# Substitutions in an antibody Fv modelled against an HPr family protein

The Fv covers a β-sheet face of an HPr family phosphocarrier protein from Pygmaiobacter massiliensis, along with the adjoining loops. This surface mixes acidic side chains, threonines and small nonpolar patches with an arginine-bearing loop.

Target sequence: MQQFSCTLADPEGLHARPAGKLVSLACSYASVIELHKAEKTANCRRLFALLSLCVRSGEPITFTAEGEDEEAAIAALRAFVLTLS

Starting Fv: VH: DVQLQESGPSLVKPSQTLSLTCSVTGDSIRNKKWSWIRKFPGNRLEYMGYVLNPAIKFYNPSLKSRISITRDTSKNQYYLDLNSVTTEDTATYYCANGMLSYWGQGTLVTVSA VL: DIVLTQSPATLSVTPGNSVSLSCRASQSVDRALHWYQQKSHESPRLLIKYASTLESGIPSRFSGSGSGTDFTLSINSVETEDFGMYFCQQFDDHPRTFGGGTKLEIK

The predicted pose of the binder on its target:
């Protein structure tokens, strides 16, 4: 399993546009990709689950990726987060 | 090779807390998700939840606030606590890794007066 | 919760014949589906991961197919050791769920 902790710089946090892009990215990998905020968890393939986390700018979050392509998935998630600014 | 082994009581009285231990050998439990699953009489399987670390856990909503999954990295063990049990909690309990590719042998827990 | 419906509930087969077991999801799970075998007094054994990938150490007579809502586990030339319960399990959405199982028994 791979994991990556970060904060989002986007002033609107994980709103519908970046959440939709995250869904598309998660769907391109076989690994299970989850987003964790505090004690809440969402599967990154599930748009409404992601939006329900209500991730705000600056809140600490953790991505986990588990599966055959988990290293590639976590690398893509690091790059994705860098595009959010 | 990773091996998982459940341990704990085989008989628990109603209203008590069911407490089980999973001992993991062959790998560290750090930075990995570790699951509990149960199988009821009649072959119905239920995913109960996982623990990654004290901050990152998942619990099946069907268990509401009755479930707690914790770990002790110094002992390489993780634990299930299920509060306020009833006879409907009688099942075989399994520990497993995050993707459910490695399972313990299972332990039958009977809830009976 | 995503409901997985397995059919038939029981399948009787003469060793040497081939069979197919069905798993249908109440909504798309893409390829996030595993197949397990469980014999009496044993823990579940992973057979097929991600709908179609054979787990290491599993005989090649086992295969999986499907995506979305309809999945099939196929066993070519059933052997006597193959009798037991078979479960599908989805991990696309929380909580993870299992099918009700198919019992494979000798005819």
């Amino acid at each position: 399993m791979q994991q990556f902790s970060c904060t989002l710089a986007d002033p609107e946090g994980l709103h519908a546009r970046p959440a939709g892009k995250l869904v598309s990215l998660a769907c391109s990998y076989a690994s299970v990709i989850e987003l964790h905020k505090a004690e809440k968890t969402a599967n990154c393939r599930r748009l409404f689950a992601l939006l329900s986390l209500c991730v705000r700018s600056g809140e600490p979050i953790t991505f986990t990726a588990e599966g055959e392509d988990e290293e590639a998935a976590i690398a893509a998630l690091r790059a994705f987060v860098l595009t959010l600014s | 090779d990773v091996q998982l082994q459940e341990s704990g009581p085989s008989l628990v009285k109603p209203s008590q807390t069911l407490s089980l231990t999973c001992s993991v050998t062959g790998d560290s439990i750090r930075n990995k998700k570790w699951s509990w699953i149960r199988k009821f009489p009649g072959n119905r399987l239920e995913y109960m939840g996982y623990v990654l670390n004290p901050a990152i856990k998942f619990y099946n909503p069907s268990l509401k606030s009755r479930i707690s999954i914790t770990r002790d990295t110094s002992k390489n063990q993780y634990y299930l606590d299920l509060n306020s049990v009833t006879t409907e909690d009688t099942a075989t309990y399994y520990c497993a890794n995050g993707m459910l590719s490695y399972w313990g042998q299972g332990t039958l827990v009977t809830v009976s007066a | 919760d995503i409901v997985l419906t397995q059919s038939p509930a029981t399948l009787s087969v003469t060793p040497g014949n081939s069979v197919s077991l069905s798993c249908r999801a109440s909504q798309s799970v893409d390829r996030a589906l595993h197949w397990y075998q469980q014999k009496s007094h044993e823990s579940p054994r992973l057979l097929i991961k991600y709908a179609s990938t054979l787990e290491s150490g599993i005989p090649s007579r086992f295969s999986g197919s499907g995506s979305g809502t309809d999945f099939t586990l196929s066993i070519n030339s059933v052997e006597t050791e193959d009798f037991g319960m078979y479960f599908c399990q989805q991990f696309d959405d929380h909580p993870r769920t299992f099918g009700g199982g198919t019992k494979l028994e000798i005819k």

All structures and changes in binding come from prediction, not measurement. Numbering runs sequentially along each chain. Binder residues are marked VH or VL, and unmarked residues belong to the target. Each step modifies the template, the best design up to that point.

## Step 1: VH K33N and VL Q27W

Combining VH K33N with VL Q27W sharply decreases predicted affinity, and no reliable complex emerges. In the template, VH Lys33 forms a salt bridge with Glu34, hydrogen-bonds to Thr64 and lies against Met1, while VL Gln27 only grazes Arg46. Losing the lysine's charge and reach is a plausible cause, but the tryptophan may contribute.

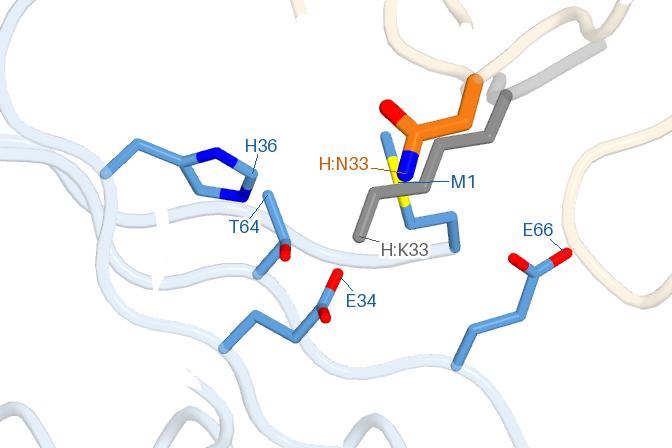
VH K33N near Met1, Glu34 and Thr64, with the old side chain gray, the new one orange and target residues blue. Only one of the repeated predictions is pictured each time, with dashes for its possible hydrogen bonds; the text goes by what most predictions agree on, which may be fewer bonds.

## Step 2: VH I56V

VH I56V underperforms in silico. Valine keeps the isoleucine's contacts with His36 and Thr62 but, one carbon smaller, may fill the space less well. Elsewhere, VH Tyr50 reaches His36 and VH Phe58 reaches Thr41, while VL Tyr50 leaves Ala30.

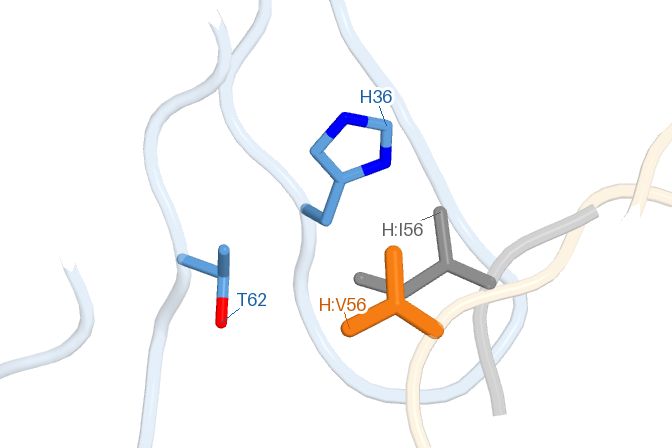
VH I56V beside His36 and Thr62.

## Step 3: VH N31Y and I56L

With VH N31Y and I56L, the modelled interaction gets much weaker. VH Asn31 hydrogen-bonds to Gln3 in the template, and tyrosine is far bulkier; leucine shifts the branch point of the side chain facing His36 and Thr62. The binding mode becomes uncertain, and either change could be responsible.

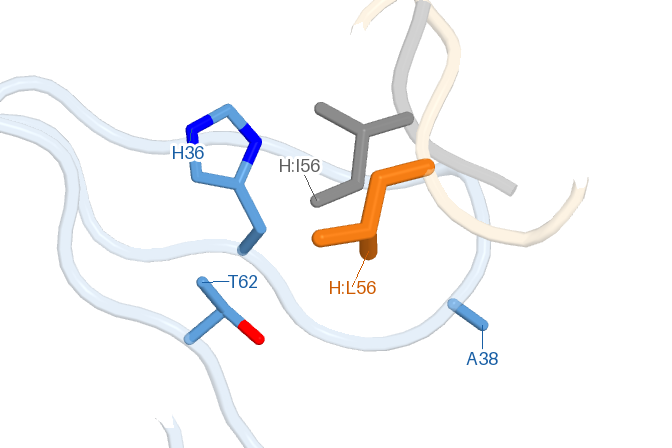
VH I56L with His36, Ala38 and Thr62.

## Step 4: VH I56L and VL D30E

VH I56L paired with VL D30E comes out far behind in the prediction, without a dependable placement. VL Asp30 forms a salt bridge with Arg45, and glutamate keeps the charge but extends it. Both substitutions are conservative, so shape may matter at one site or both.

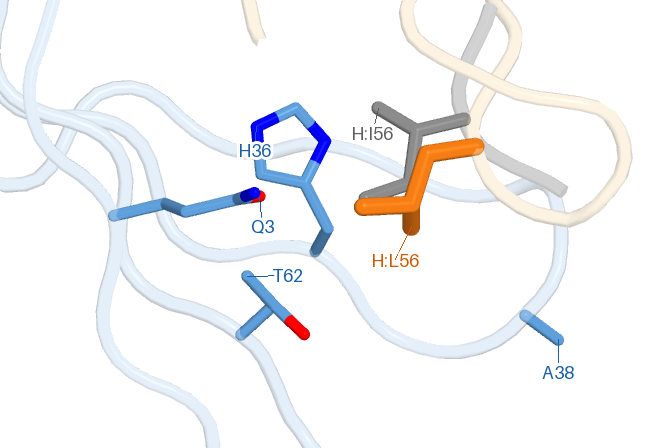
VH I56L amid Gln3, His36, Ala38 and Thr62.

## Step 5: VH L52Y and G98A

The pair VH L52Y and G98A is computed to be strongly unfavorable. VH Leu52 originally rests on Met1, and VH Gly98 just brushes Glu66. Both replacements add bulk, but with no trustworthy complex, crowding remains a conjecture.

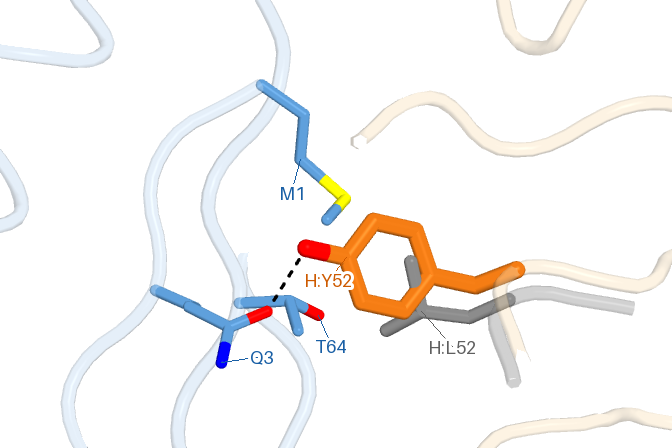
VH L52Y near Met1, Gln3 and Thr64.

## Step 6: VH N31Y

VH N31Y alone greatly decreases predicted affinity and leaves the docking unresolved. A large ring apparently cannot stand in for the small amide beside Gln3. This substitution could account for step 3 without any effect from leucine.

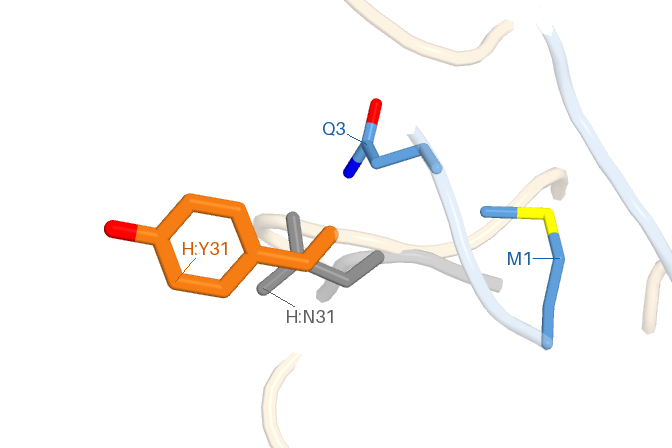
VH N31Y next to Met1 and Gln3.

## Step 7: VH G98N

VH G98N outperforms the template in silico and is carried forward. Where glycine offers no side chain, asparagine lies against Glu66 and hydrogen-bonds to it, an amide being a suitable donor for a carboxylate. VH Lys33 also gains a hydrogen bond to His36, although VL Tyr50 loses Ala30.

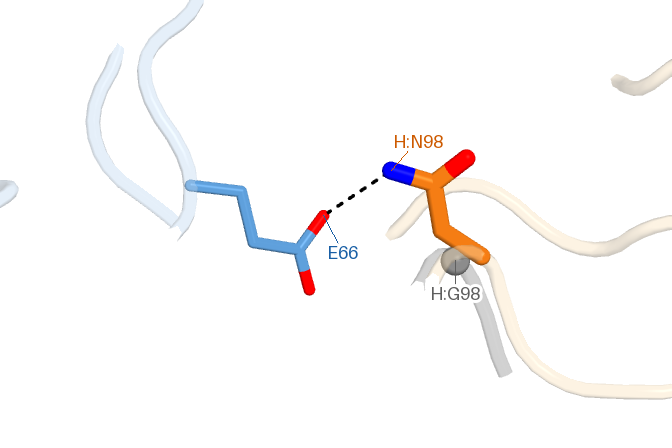
VH G98N beside Glu66.

## Step 8: VL H94R

Predicted affinity decreases steeply with VL H94R, and the Fv cannot be placed reliably. VL His94 hydrogen-bonds to Glu34 and sits against Thr41. Arginine could complement the acid, but it may be too long, or bring positive charge too near VH Lys33.

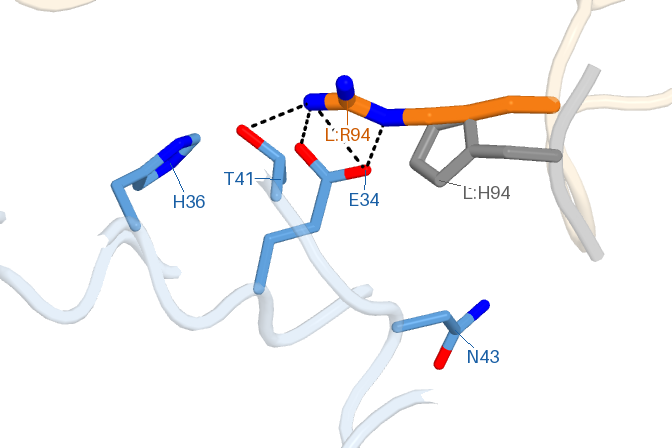
VL H94R among Glu34, His36, Thr41 and Asn43.

## Step 9: VL D92S

VL D92S leaves predicted affinity essentially unchanged and is not adopted. The backbone hydrogen bond to Asn43 survives, and the salt bridge with Arg46 becomes a hydrogen bond. VL Gln27 and VL Asp93 each lose a contact with Arg46, while VH Phe58 gains Thr41. Here the charge seems dispensable.

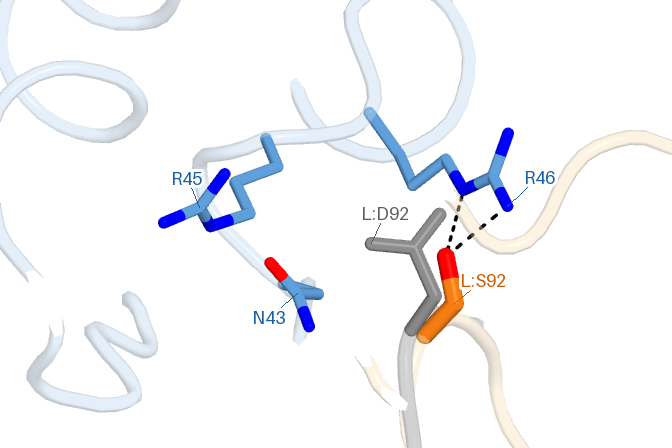
VL D92S with Asn43, Arg45 and Arg46.

## Step 10: VH N31Y and I56L

On the template containing VH Asn98, VH N31Y with I56L again underperforms badly in silico, yielding no credible complex. VH Asn31 now only skims Met1 and Gln3, so tyrosine's bulk may matter more than any lost bond. Leucine's own effect at His36 and Thr62 remains unknown.

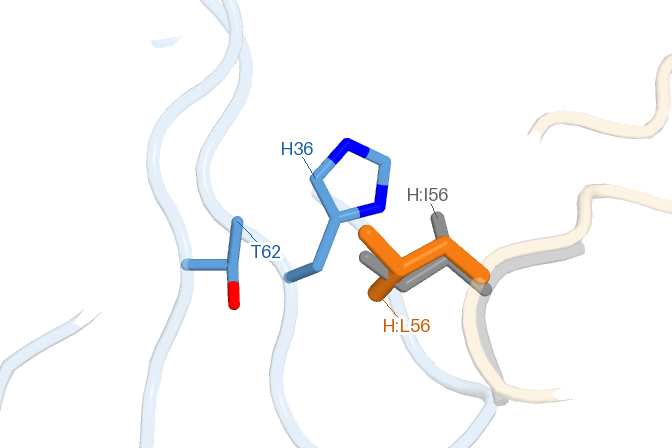
VH I56L facing His36 and Thr62.

## Step 11: VH Y50S

The modelled interaction gets weaker with VH Y50S. Tyrosine hydrogen-bonds to Glu34 and leans on His36, whereas serine makes no persistent contact. VH Lys33 also loses its hydrogen bonds to His36 and Thr64, resting against His36 instead. The ring may therefore help position the lysine.

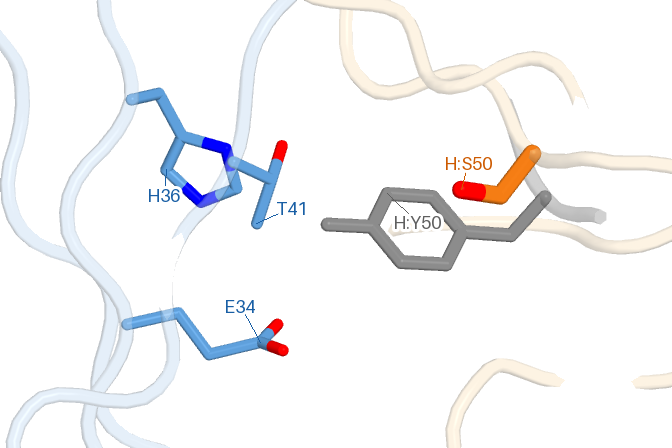
VH Y50S near Glu34, His36 and Thr41.

## Step 12: VH K33Y

VH K33Y is computed to be highly unfavorable, with no settled binding mode. The lysine pairs with Glu34 and hydrogen-bonds to His36 and Thr64, a network that a neutral, rigid ring is unlikely to reproduce. This supports the suspected role of the lysine in step 1.

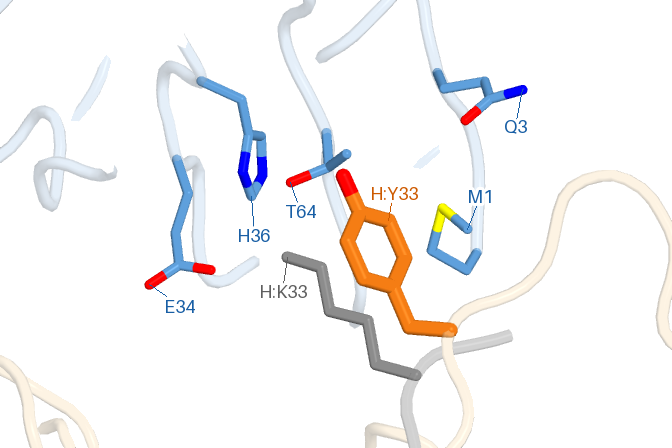
VH K33Y surrounded by Met1, Glu34, His36 and Thr64.

## Step 13: VH Y50F

VH Y50F greatly increases predicted affinity and gives the new template. Removing the hydroxyl sacrifices the hydrogen bond to Glu34, but the ring stays on His36 and also meets Thr41. VH Phe58, VH Tyr59 and VL Tyr50 gain contacts with Thr41, Glu39 and Val32, respectively, while VH Asn98 loses its packing against Glu66.

Together with step 11, this suggests that the ring is the useful part. The hydroxyl may hinder close fitting, and Glu34 has other partners in VH Lys33 and VL His94.

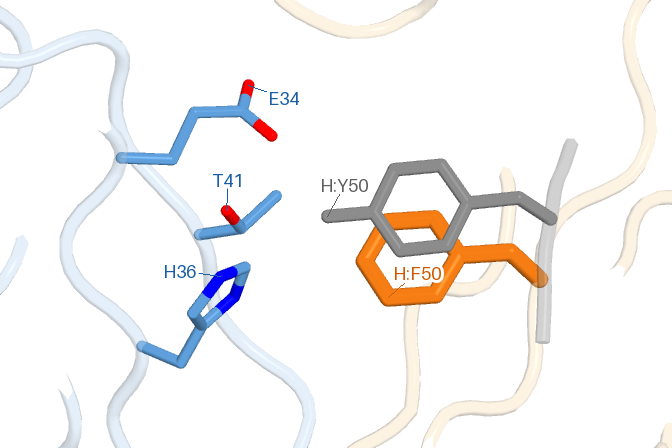
VH Y50F with Glu34, His36 and Thr41.

## Step 14: VH L52M and VL A32Y

VH L52M with VL A32Y comes out ahead in the prediction, and both enter the template. Methionine preserves the leucine's contact with Met1. Unlike alanine, which has no lasting contact, VL Tyr32 hydrogen-bonds to the backbone of Tyr29 and Ala30 and lies against Val32 and Arg45.

Among other shifts, the VH Lys57 backbone bonds to Thr41, while VH Tyr59 leaves Glu39 and VL Tyr50 leaves Val32. The new tyrosine offers the more obvious explanation, but neither substitution is tested alone.

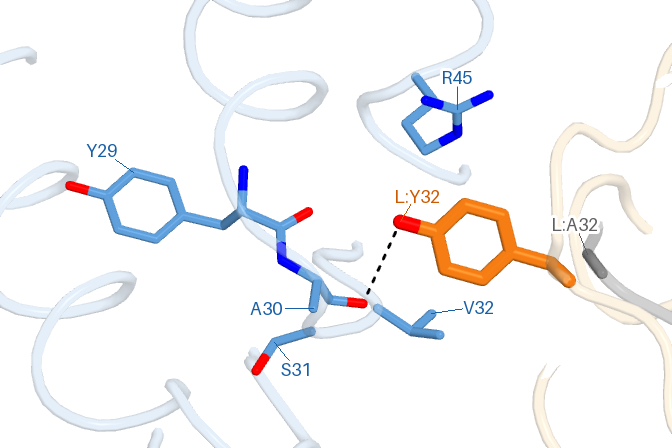
VL A32Y beside Tyr29, Ala30, Val32 and Arg45.

## Step 15: VH F50L

Predicted affinity decreases with VH F50L. Leucine loses the phenylalanine's contact with His36 and finds no stable alternative, though VL His94 settles against Glu34. Hydrophobicity alone seems insufficient without the reach and flat face of a ring.

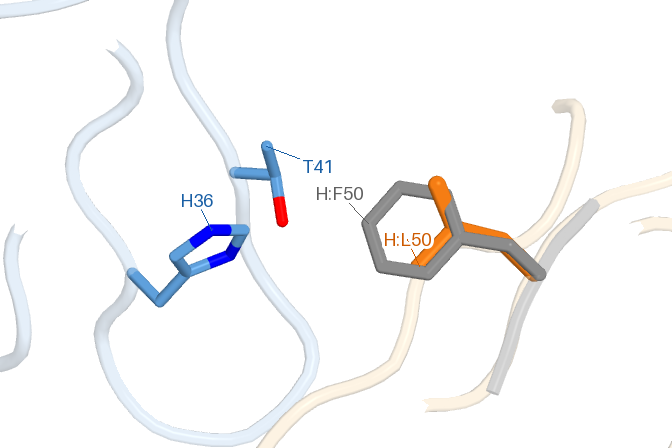
VH F50L near His36 and Thr41.

## Step 16: VH K57S

VH K57S is computed to be roughly neutral, so the template stands. The lysine's backbone hydrogen bond to Thr41 gives way to one between the serine and Ala38 backbones. VH Met52 gains Thr64 and VH Tyr59 regains Glu39, while VL Tyr32 loses its bond to Tyr29. Reliance on the backbone probably explains the tolerance.

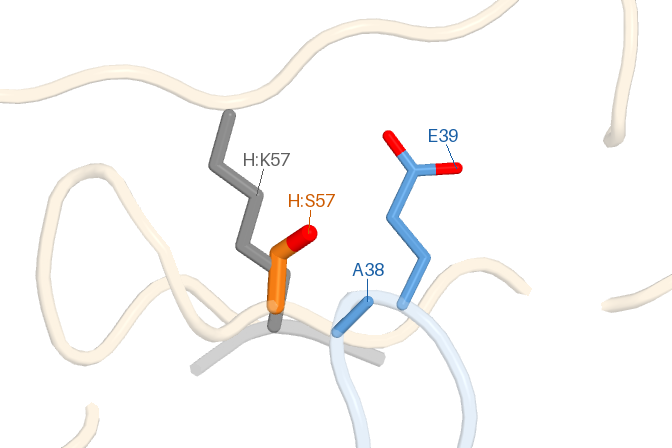
VH K57S next to Ala38 and Glu39.

## Step 17: VL D92S

On the current template, VL D92S makes the modelled interaction much weaker. VL Asp92 now forms salt bridges with both Arg45 and Arg46; serine keeps only hydrogen bonds to Arg46 and, through its backbone, Asn43. VL Asp30, VL Arg31 and VH Lys57 also lose contacts, although VH Met52 gains some. The added Arg45 pairing may explain why a substitution tolerated in step 9 is now costly.

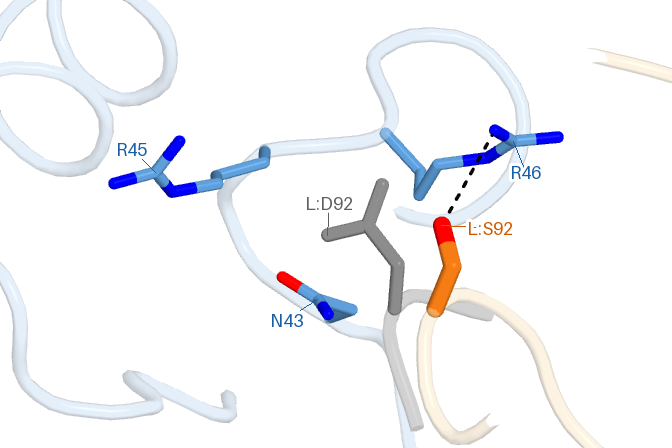
VL D92S alongside Asn43, Arg45 and Arg46.

## The final template

The best design dates from step 14 and carries VH Y50F, L52M and G98N with VL A32Y. It far outperforms the starting Fv in silico, and its interface is modelled with confidence.

Final Fv: VH: DVQLQESGPSLVKPSQTLSLTCSVTGDSIRNKKWSWIRKFPGNRLEYMGFVMNPAIKFYNPSLKSRISITRDTSKNQYYLDLNSVTTEDTATYYCANNMLSYWGQGTLVTVSA VL: DIVLTQSPATLSVTPGNSVSLSCRASQSVDRYLHWYQQKSHESPRLLIKYASTLESGIPSRFSGSGSGTDFTLSINSVETEDFGMYFCQQFDDHPRTFGGGTKLEIK

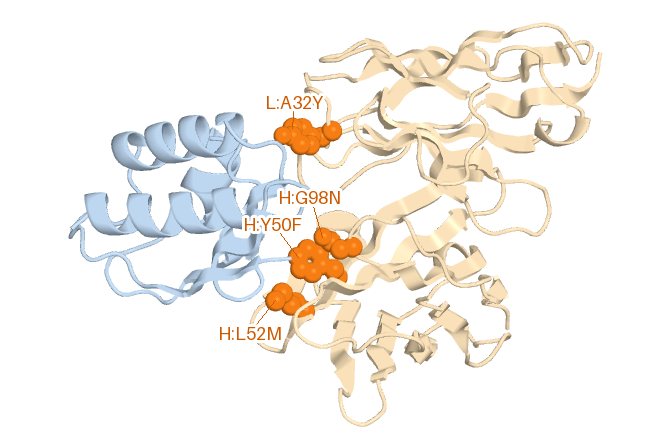
The final complex, with the target pale blue, the binder pale orange and side chains that differ from the start as orange spheres.

## What the target asks of a binder

On the sheet, the predictions favor a long cationic side chain, VH Lys33, and a compact donor, VL His94, at Glu34. His36 is best served by a ring without a hydroxyl, VH Phe50, alongside VH Ile56. Glu66 suits the amide of VH Asn98.

At the loops, they favor acidic VL Asp92 facing Arg45 and Arg46, with VL Asp93 also meeting Arg46. VL Tyr32, which bonds to exposed backbone and covers Val32, is favored jointly with VH Met52 on Met1. VH position 57 accepts lysine or serine.

The predictions argue against tyrosine at VH 31 or 33, arginine at VL 94, valine at VH 56, and serine or leucine at VH 50. Leucine at VH 56 remains suspect but unproven, having appeared only in pairs. Once VL Asp92 engages both arginines, they favor keeping its charge.